Client: The target is a chromo domain-containing protein from Clonostachys, and the binder is a nanobody.

Target sequence: MTHFTGESSDGTAARRKAPDWPKICDYRWAADDSLELQVLWPILDKHTWVGETVLHRRFKELLLDFWRDVGGRPENPFDPEVYQVYAVRDHARDKLSRRKMLQIEWTGYETLTWEDHRTMRRDVPELVDEYFQQLDEASSSSSSSSAASASAAKWPILK

Starting design: EVQLLESGGGEVQPGGSLRLSCAASGFIENVWLESWYRQAPGKQREWVSTILIGDITLYAESVKGRFTISRDNAKNTLYLQMSSLRAEDTAVYYCAKFAAYEGGGRPIDIGYWGQGTLVTVKP

The predicted pose of the binder on its target:
């Protein structure tokens, strides 16, 4: 039996008492080494398994709170050094080595890290390409950029 | 305000098929689930199907294998493909969309409901 709080049935948008917020109840490792979390959807009174990346995108605070509450995000049981890249957030050159670095947001983690550009282009080329494509689009709409492509993007010195 | 309008209802023979549509009059930000409900005469409204974030689909046991929920974000439209229809599927079908607004880590959900479309499965 699904509970809902909407009193207007005439199609008019209205602020109503919302359904209870979804809750994370458990987690499991999927066959592709990704994490899935068991989510209770109170309006439906149903549990579903939802990919961690989806929760990181849409319910990030809920996900991070769950990991904190259970003592941290679990390590991959088959390869504890493997982490999932969520997004590239920034780029810069290292001050001393001058190496190209990317700032990485990791699925299920709050802290961003600076990682080597070559490593990230090897491991997650689509996410790197997406970042620079979005950077180029922003530069076009902003008008003043001298760099036209991802490969020609400026790499400011990391402070 | 954004309005939801269902269409595609009508009369159909047992075993037949219908496709219901739910069009929104404008963009609703942060929709996290979209659902179909139905209400037969003299009965309580019951949940039929939901499509969640991540395109996870859920179905009531009574419709599993016969109904398929989908959406077309470009057309701002939710669908319910119904097949192998039975007399007990006769009802007014409603769509609903639930949106979340994140503020201080807890969103305020807003529910949007359509007016309904009648599906009649002839005996």
């Amino acid at each position: 039996m699904t509970h809902f709080t909407g009193e207007s049935s005439d199609g008019t948008a209205a602020r109503r008492k919302a359904p209870d917020w979804p809750k994370i109840c458990d987690y499991r490792w999927a066959a592709d080494d990704s994490l899935e979390l068991q989510v209770l959807w109170p309006i439906l009174d149903k549990h579903t398994w939802v990919g961690e990346t989806v929760l990181h995108r849409r319910f990030k605070e809920l996900l991070l709170d769950f990991w904190r509450d259970v003592g941290g995000r679990p390590e991959n049981p088959f390869d504890p050094e493997v982490y999932q890249v969520y997004a590239v957030r920034d780029h810069a050159r290292d001050k001393l080595s001058r190496r190209k670095m990317l700032q990485i947001e990791w699925t299920g983690y709050e802290t961003l890290t600076w990682e080597d550009h070559r490593t990230m282009r090897r491991d997650v080329p689509e996410l790197v390409d997406e970042y620079f494509q979005q950077l180029d689009e922003a530069s076009s709409s902003s008008s003043s950029s001298s760099a036209a492509s991802a490969s020609a993007a400026k790499w400011p010195i990391l402070k | 305000e954004v309005q939801l309008l269902e269409s595609g209802g009508g009369e159909v023979q047992p075993g037949g098929s219908l496709r219901l549509s739910c069009a929104a009059s404008g963009f609703i930000e942060n929709v996290w689930l979209e659902s179909w409900y139905r209400q037969a005469p003299g009965k309580q409204r019951e949940w039929v199907s939901t499509i969640l974030i991540g395109d996870i689909t859920l179905y009531a046991e009574s419709v599993k294998g016969r109904f398929t929920i989908s959406r077309d974000n470009a057309k701002n439209t939710l669908y319910l493909q119904m097949s192998s229809l039975r007399a007990e599927d006769t009802a007014v079908y409603y769509c609903a969309k639930f949106a979340a607004y994140e503020g201080g880590g807890r969103p305020i959900d807003i529910g949007y409901w359509g007016q309904g479309t009648l599906v009649t499965v002839k005996p």

How does this design sit on the target?

Consultant: It has no reliably predicted placement. All structures and binding outcomes here are computed, not measured. Residues are numbered sequentially along each chain, without an antibody scheme.

Client: Each round starts from the best design so far, the incumbent. Suppose it carries L58N in CDR2. Does it become a poorer binder?

Consultant: Yes, a poorer one, by prediction. Neither version settles into a credible pose, so contacts cannot explain why. The starting design stays.

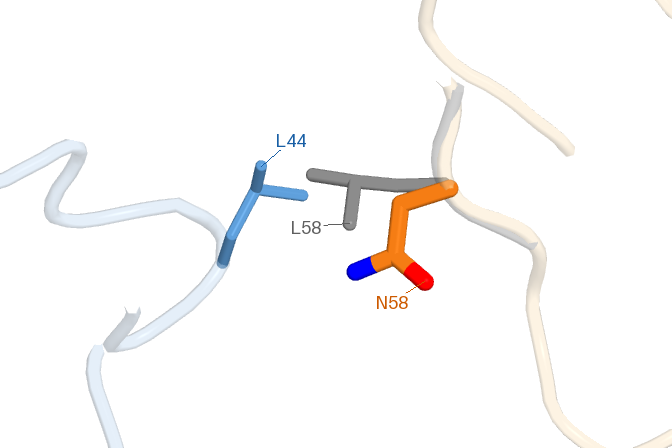
Binder L58N near target L44, with the old binder overlaid on the new pose, the old side chain gray, the new one orange and the target blue. Each close-up shows one of several predicted models, with close polar atoms joined by dashes; a bond that most other predictions lack is treated as absent in the text.

Client: Does D109V, in CDR3, impair binding?

Consultant: No, predicted binding improves greatly, and this becomes the incumbent. A well-defined pose appears, with binder V109 against target D20. Aspartate there would put two negative charges together, so a small, neutral side chain plausibly exchanges repulsion for packing.

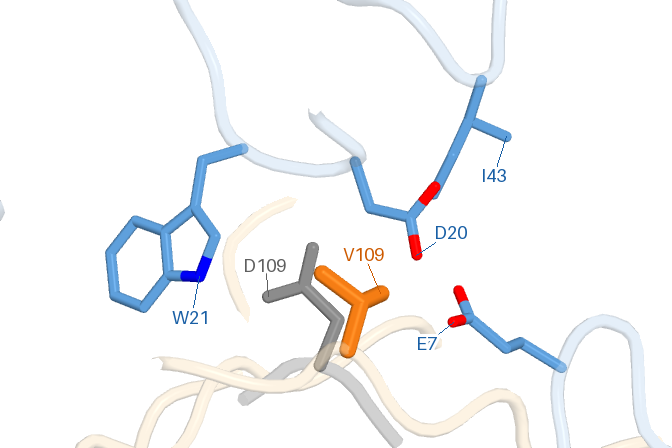
Binder D109V with target E7, D20, W21 and I43, the old binder overlaid on the new pose.

Client: With T50M in CDR2 and E102L in CDR3, is binding weaker or stronger?

Consultant: Probably neither; the predictions are roughly equal, so neither is kept. Binder position 50 moves from target L44 to I43. Binder L102 keeps target W21 and adds F59, E61 and L62, its backbone hydrogen-bonding to E61. But the pose shifts and other contacts go, including binder L33 with target L44, so gains and losses may cancel.

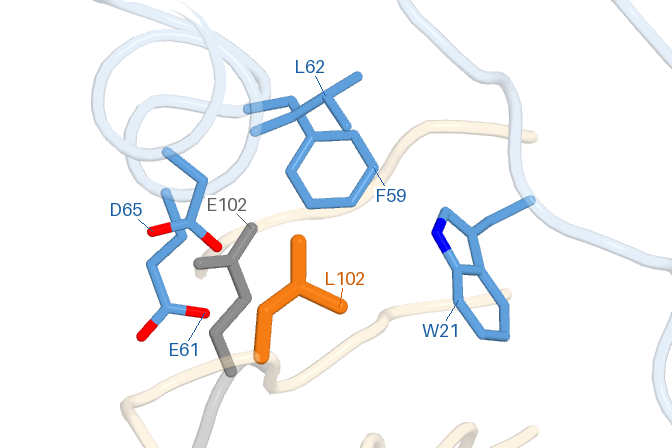
Binder E102L with target W21, F59, E61 and L62, the old binder overlaid on the new pose.

Client: Which direction does binding move with T50Y?

Consultant: Sharply downward in the prediction, so the threonine stays. Binder T50 rests against target L44, whereas the tyrosine variant has no dependable placement. A rigid ring may not fit where threonine, or flexible methionine, can.

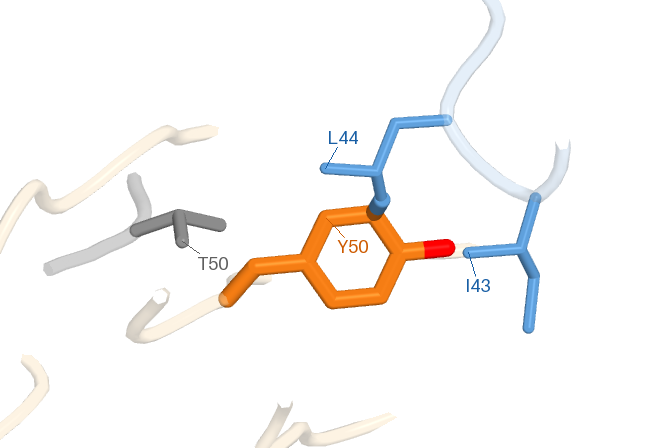
Binder T50Y beside target I43 and L44.

Client: Does a variant with F98Y and G103I, both in CDR3, bind more tightly?

Consultant: Yes, it is predicted to, and both carry forward. Either ring at binder position 98 lies against target I43, and position 103 makes no lasting contact before or after. The contacts leave the gain unexplained, and neither replacement can be credited alone.

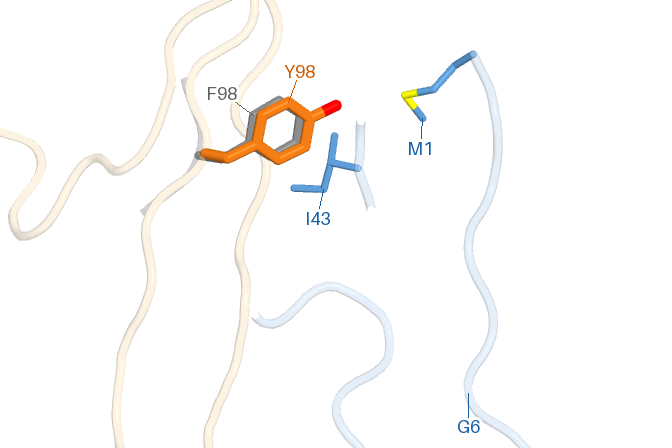
Binder F98Y with target M1, G6 and I43.

Client: Would W32L, in CDR1, disrupt binding?

Consultant: No, modelled binding looks undisturbed, and the incumbent stands. Binder W32 touches target W21, P22, W41 and F59, while leucine keeps only P22 and F59. That suggests this largely aromatic patch does not require tryptophan's full bulk.

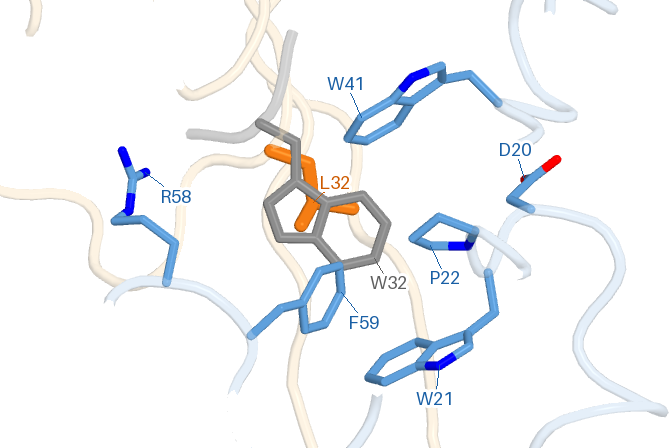
Binder W32L among target W21, P22, W41 and F59.

Client: Suppose L52Y in CDR2 and G105Q in CDR3 are present. Is the binder poorer?

Consultant: Yes, it is expected to be far poorer, and both are dropped. Binder L52 lies on the target's strand residues W41 and T48, while binder G105 has no steady partner. With the pair, the pose becomes uncertain. Crowding by tyrosine is plausible, but losing a flexible glycine could also matter.

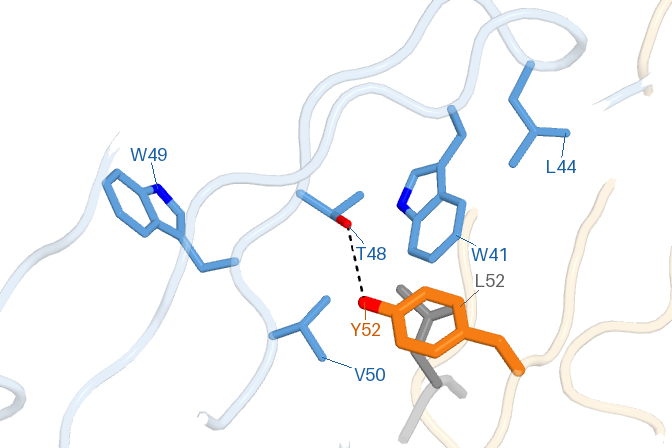
Binder L52Y with target W41, L44, T48, W49 and V50.

Client: Does L33V, in CDR1, impair binding?

Consultant: Yes, predicted binding is impaired, so leucine stays. Binder L33 reaches L44 on a target loop; valine meets target W41 instead, and the binder's framework W47 also loses L44. The shorter side chain may lack the reach to hold that loop.

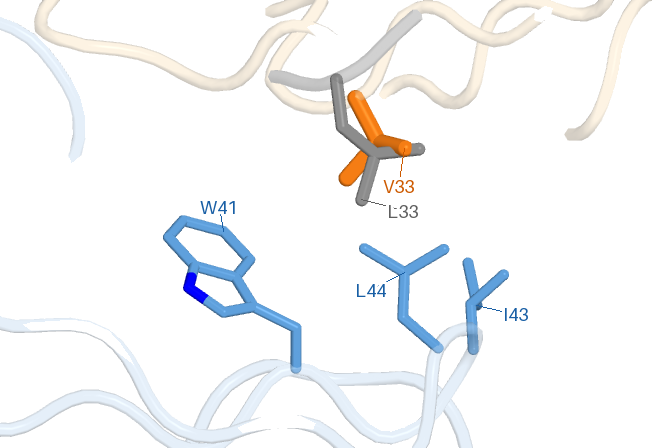
Binder L33V beside target W41, I43 and L44.

Client: Would the L52N variant bind more weakly than the incumbent, or more strongly?

Consultant: Much more weakly, by prediction, so it is set aside. Asparagine hydrogen-bonds to target T48 but gives up leucine's packing on target W41 and T48. The pose shifts, and binder V31 loses its backbone hydrogen bond to target R58. A polar bond apparently cannot replace that hydrophobic cover.

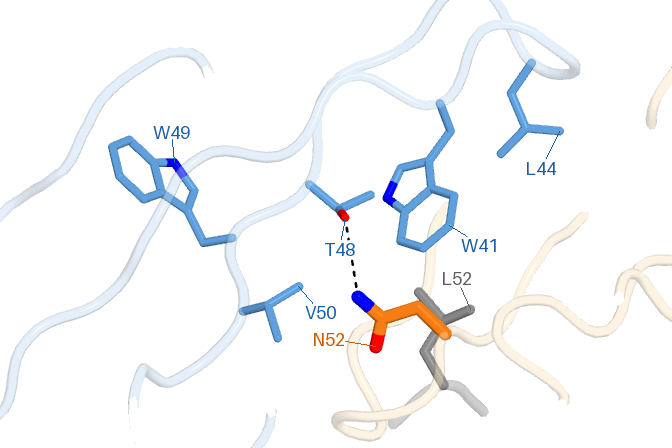
Binder L52N with target W41, L44, T48, W49 and V50.

Client: Which way does binding move with I53R, in CDR2?

Consultant: Steeply downward, as modelled, so isoleucine remains. Binder I53 nestles among target W41, V54, R58 and F59; arginine only grazes R58. Putting a positive charge in a mostly hydrophobic pocket, beside another arginine, probably drives the accompanying change of pose. A new salt bridge from binder D55 to target R57 does not appear to compensate.

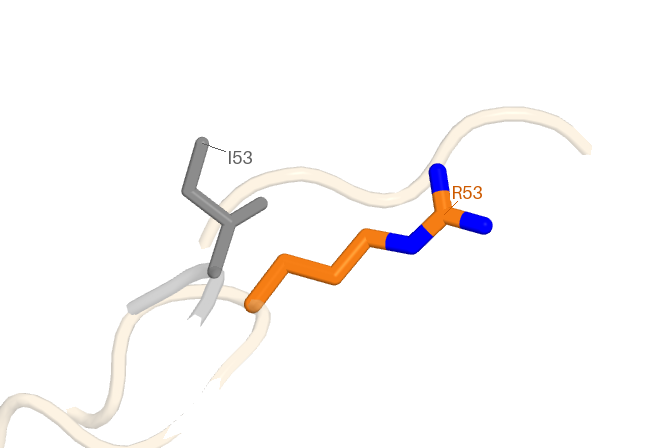
Binder I53R, the old binder overlaid on the new pose, with no target residue near enough to draw.

Client: Does a variant with L33Y and L58R bind more tightly?

Consultant: No, far less tightly in the prediction, and neither is retained. Binder L33 and L58 rest on target L44 and T48 respectively, and the variant has no convincing pose. Added bulk, added charge or both could be responsible.

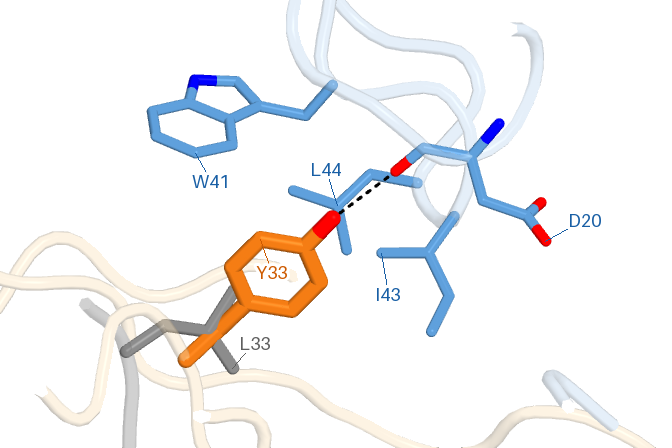
Binder L33Y with target D20, W41, I43 and L44.

Client: Would V109W disrupt binding?

Consultant: Yes, computed binding is severely disrupted, so valine stays. In the incumbent, binder V109 touches target D20 and W21. Tryptophan keeps both, adds target P22 and hydrogen-bonds to the D20 backbone, yet the pose shifts. Accommodating the large ring may cost more than its contacts return.

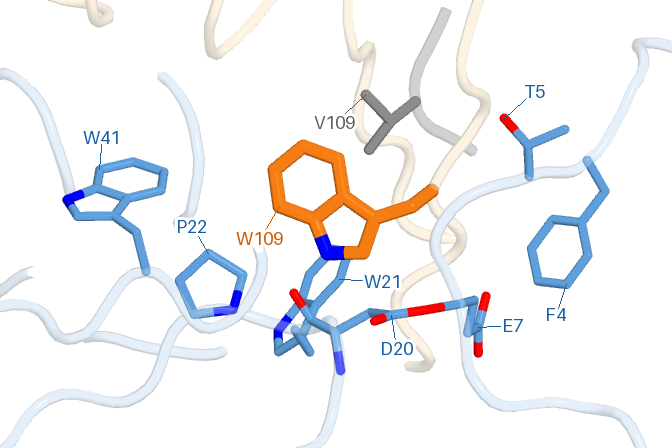
Binder V109W among target D20, W21, P22 and W41.

Client: Suppose the replacement is V109Y. Does that make a poorer binder?

Consultant: Yes, a poorer one is predicted, though the drop is smaller than with tryptophan. Tyrosine keeps target D20 but trades W21 for P19, and again the binder moves. Valine stays, and this loop seems to prefer a compact partner.

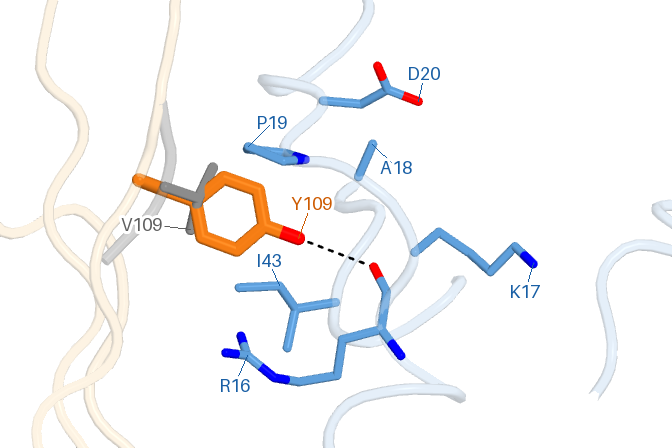
Binder V109Y near target A18, P19, D20 and I43, the old binder overlaid on the new pose.

Client: Does V31D in CDR1, together with T50F, impair binding?

Consultant: Yes, predicted binding is badly impaired, and the incumbent holds. Binder V31 bonds through its backbone to target R58, and binder T50 meets target L44; the variant cannot be placed with confidence. The T50Y round makes the ring a suspect, but the aspartate's share is unknown.

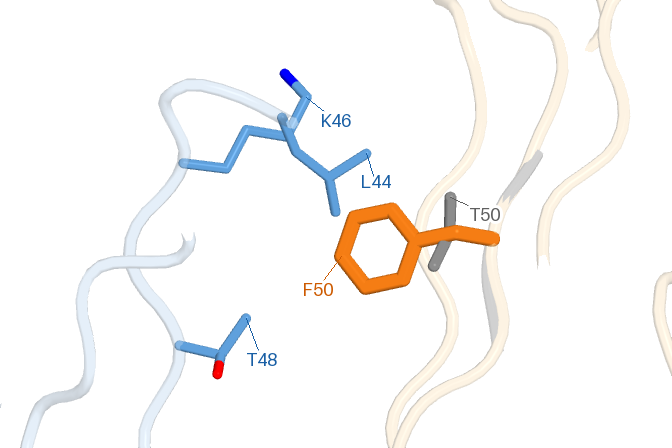
Binder T50F with target L44, K46 and T48, the variant overlaid on the earlier design's pose.

Client: Would W32Y make binding weaker or stronger?

Consultant: Much stronger, according to the prediction, and it becomes the incumbent. Tyrosine keeps target W41 and F59 while releasing W21 and P22. As the pose shifts, binder L33 gains target I43 and binder A100 gains target F59, though binder L52 leaves target T48. A smaller ring may let the loops seat better; since leucine brings no gain, shrinking alone seems insufficient.

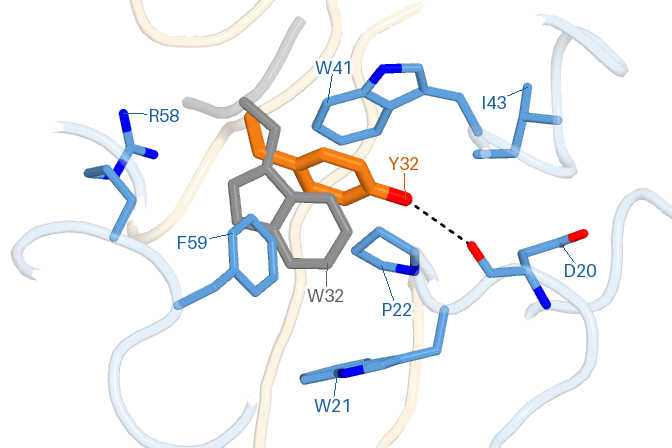
Binder W32Y among target W21, P22, W41, I43 and F59.

Client: Where does binding go with Y32F plus I108S in CDR3?

Consultant: Nowhere; the prediction stays flat, and the incumbent is unchanged. Phenylalanine keeps target W41 and F59 and adds I43, while either residue at binder position 108 only brushes target W21. The ring probably matters more than its hydroxyl, although paired replacements could mask each other.

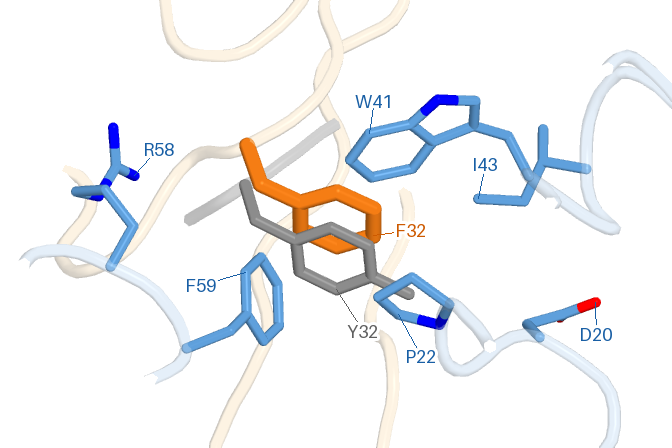
Binder Y32F with target W41, I43, R58 and F59.

Client: Does the L33W variant bind more tightly than the incumbent?

Consultant: No, it is expected to bind far less tightly and is dropped. Binder L33 spans target I43 and L44, whereas tryptophan holds only L44, in an altered pose. With valine also faring worse, leucine's size and shape appear to suit this spot.

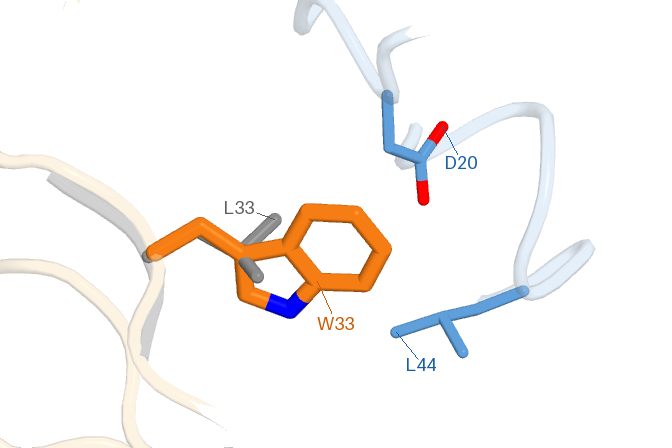
Binder L33W near target D20 and L44, the old binder overlaid on the new pose.

Client: Which design is best overall?

Consultant: The one carrying W32Y, F98Y, G103I and D109V. It has a confidently modelled interface and far better predicted binding than the start.

Final design: EVQLLESGGGEVQPGGSLRLSCAASGFIENVYLESWYRQAPGKQREWVSTILIGDITLYAESVKGRFTISRDNAKNTLYLQMSSLRAEDTAVYYCAKYAAYEIGGRPIVIGYWGQGTLVTVKP

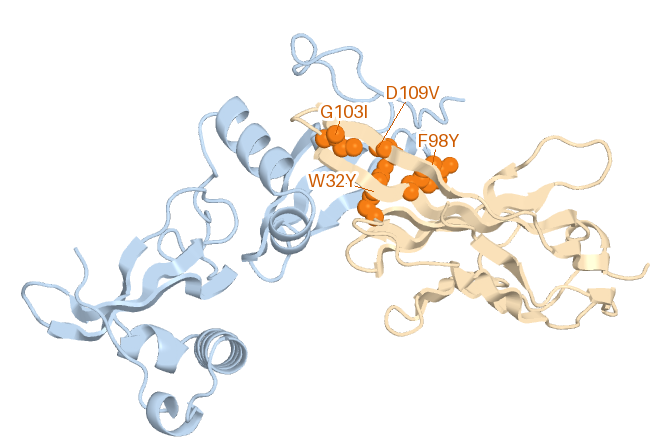
The whole final complex, with the target pale blue, the binder pale orange and side chains that differ from the start as orange spheres.

Client: What does this target want from a binder?

Consultant: The predictions favor closely sized, mostly hydrophobic side chains. In the binder's CDR1, that means a single aromatic ring at 32 against target W41 and F59, leucine at 33 on target I43 and L44, and a backbone hydrogen bond from 31 to target R58. In CDR2, they favor small T50 beside target L44, aliphatic L52 on target W41, and I53 between the target's strands and helix, supported by binder I56 and L58 on target T48.

In CDR3, compact, uncharged V109 suits target D20 and W21, while binder Y98 covers target I43, its benefit seen only together with binder I103.

The predictions argue against aromatic rings at binder positions 50 and 109, aspartate at 109, valine or tryptophan at 33, asparagine at 52 or 58, and arginine at 53. Throughout, they appear to favor fit over extra bulk or added contacts.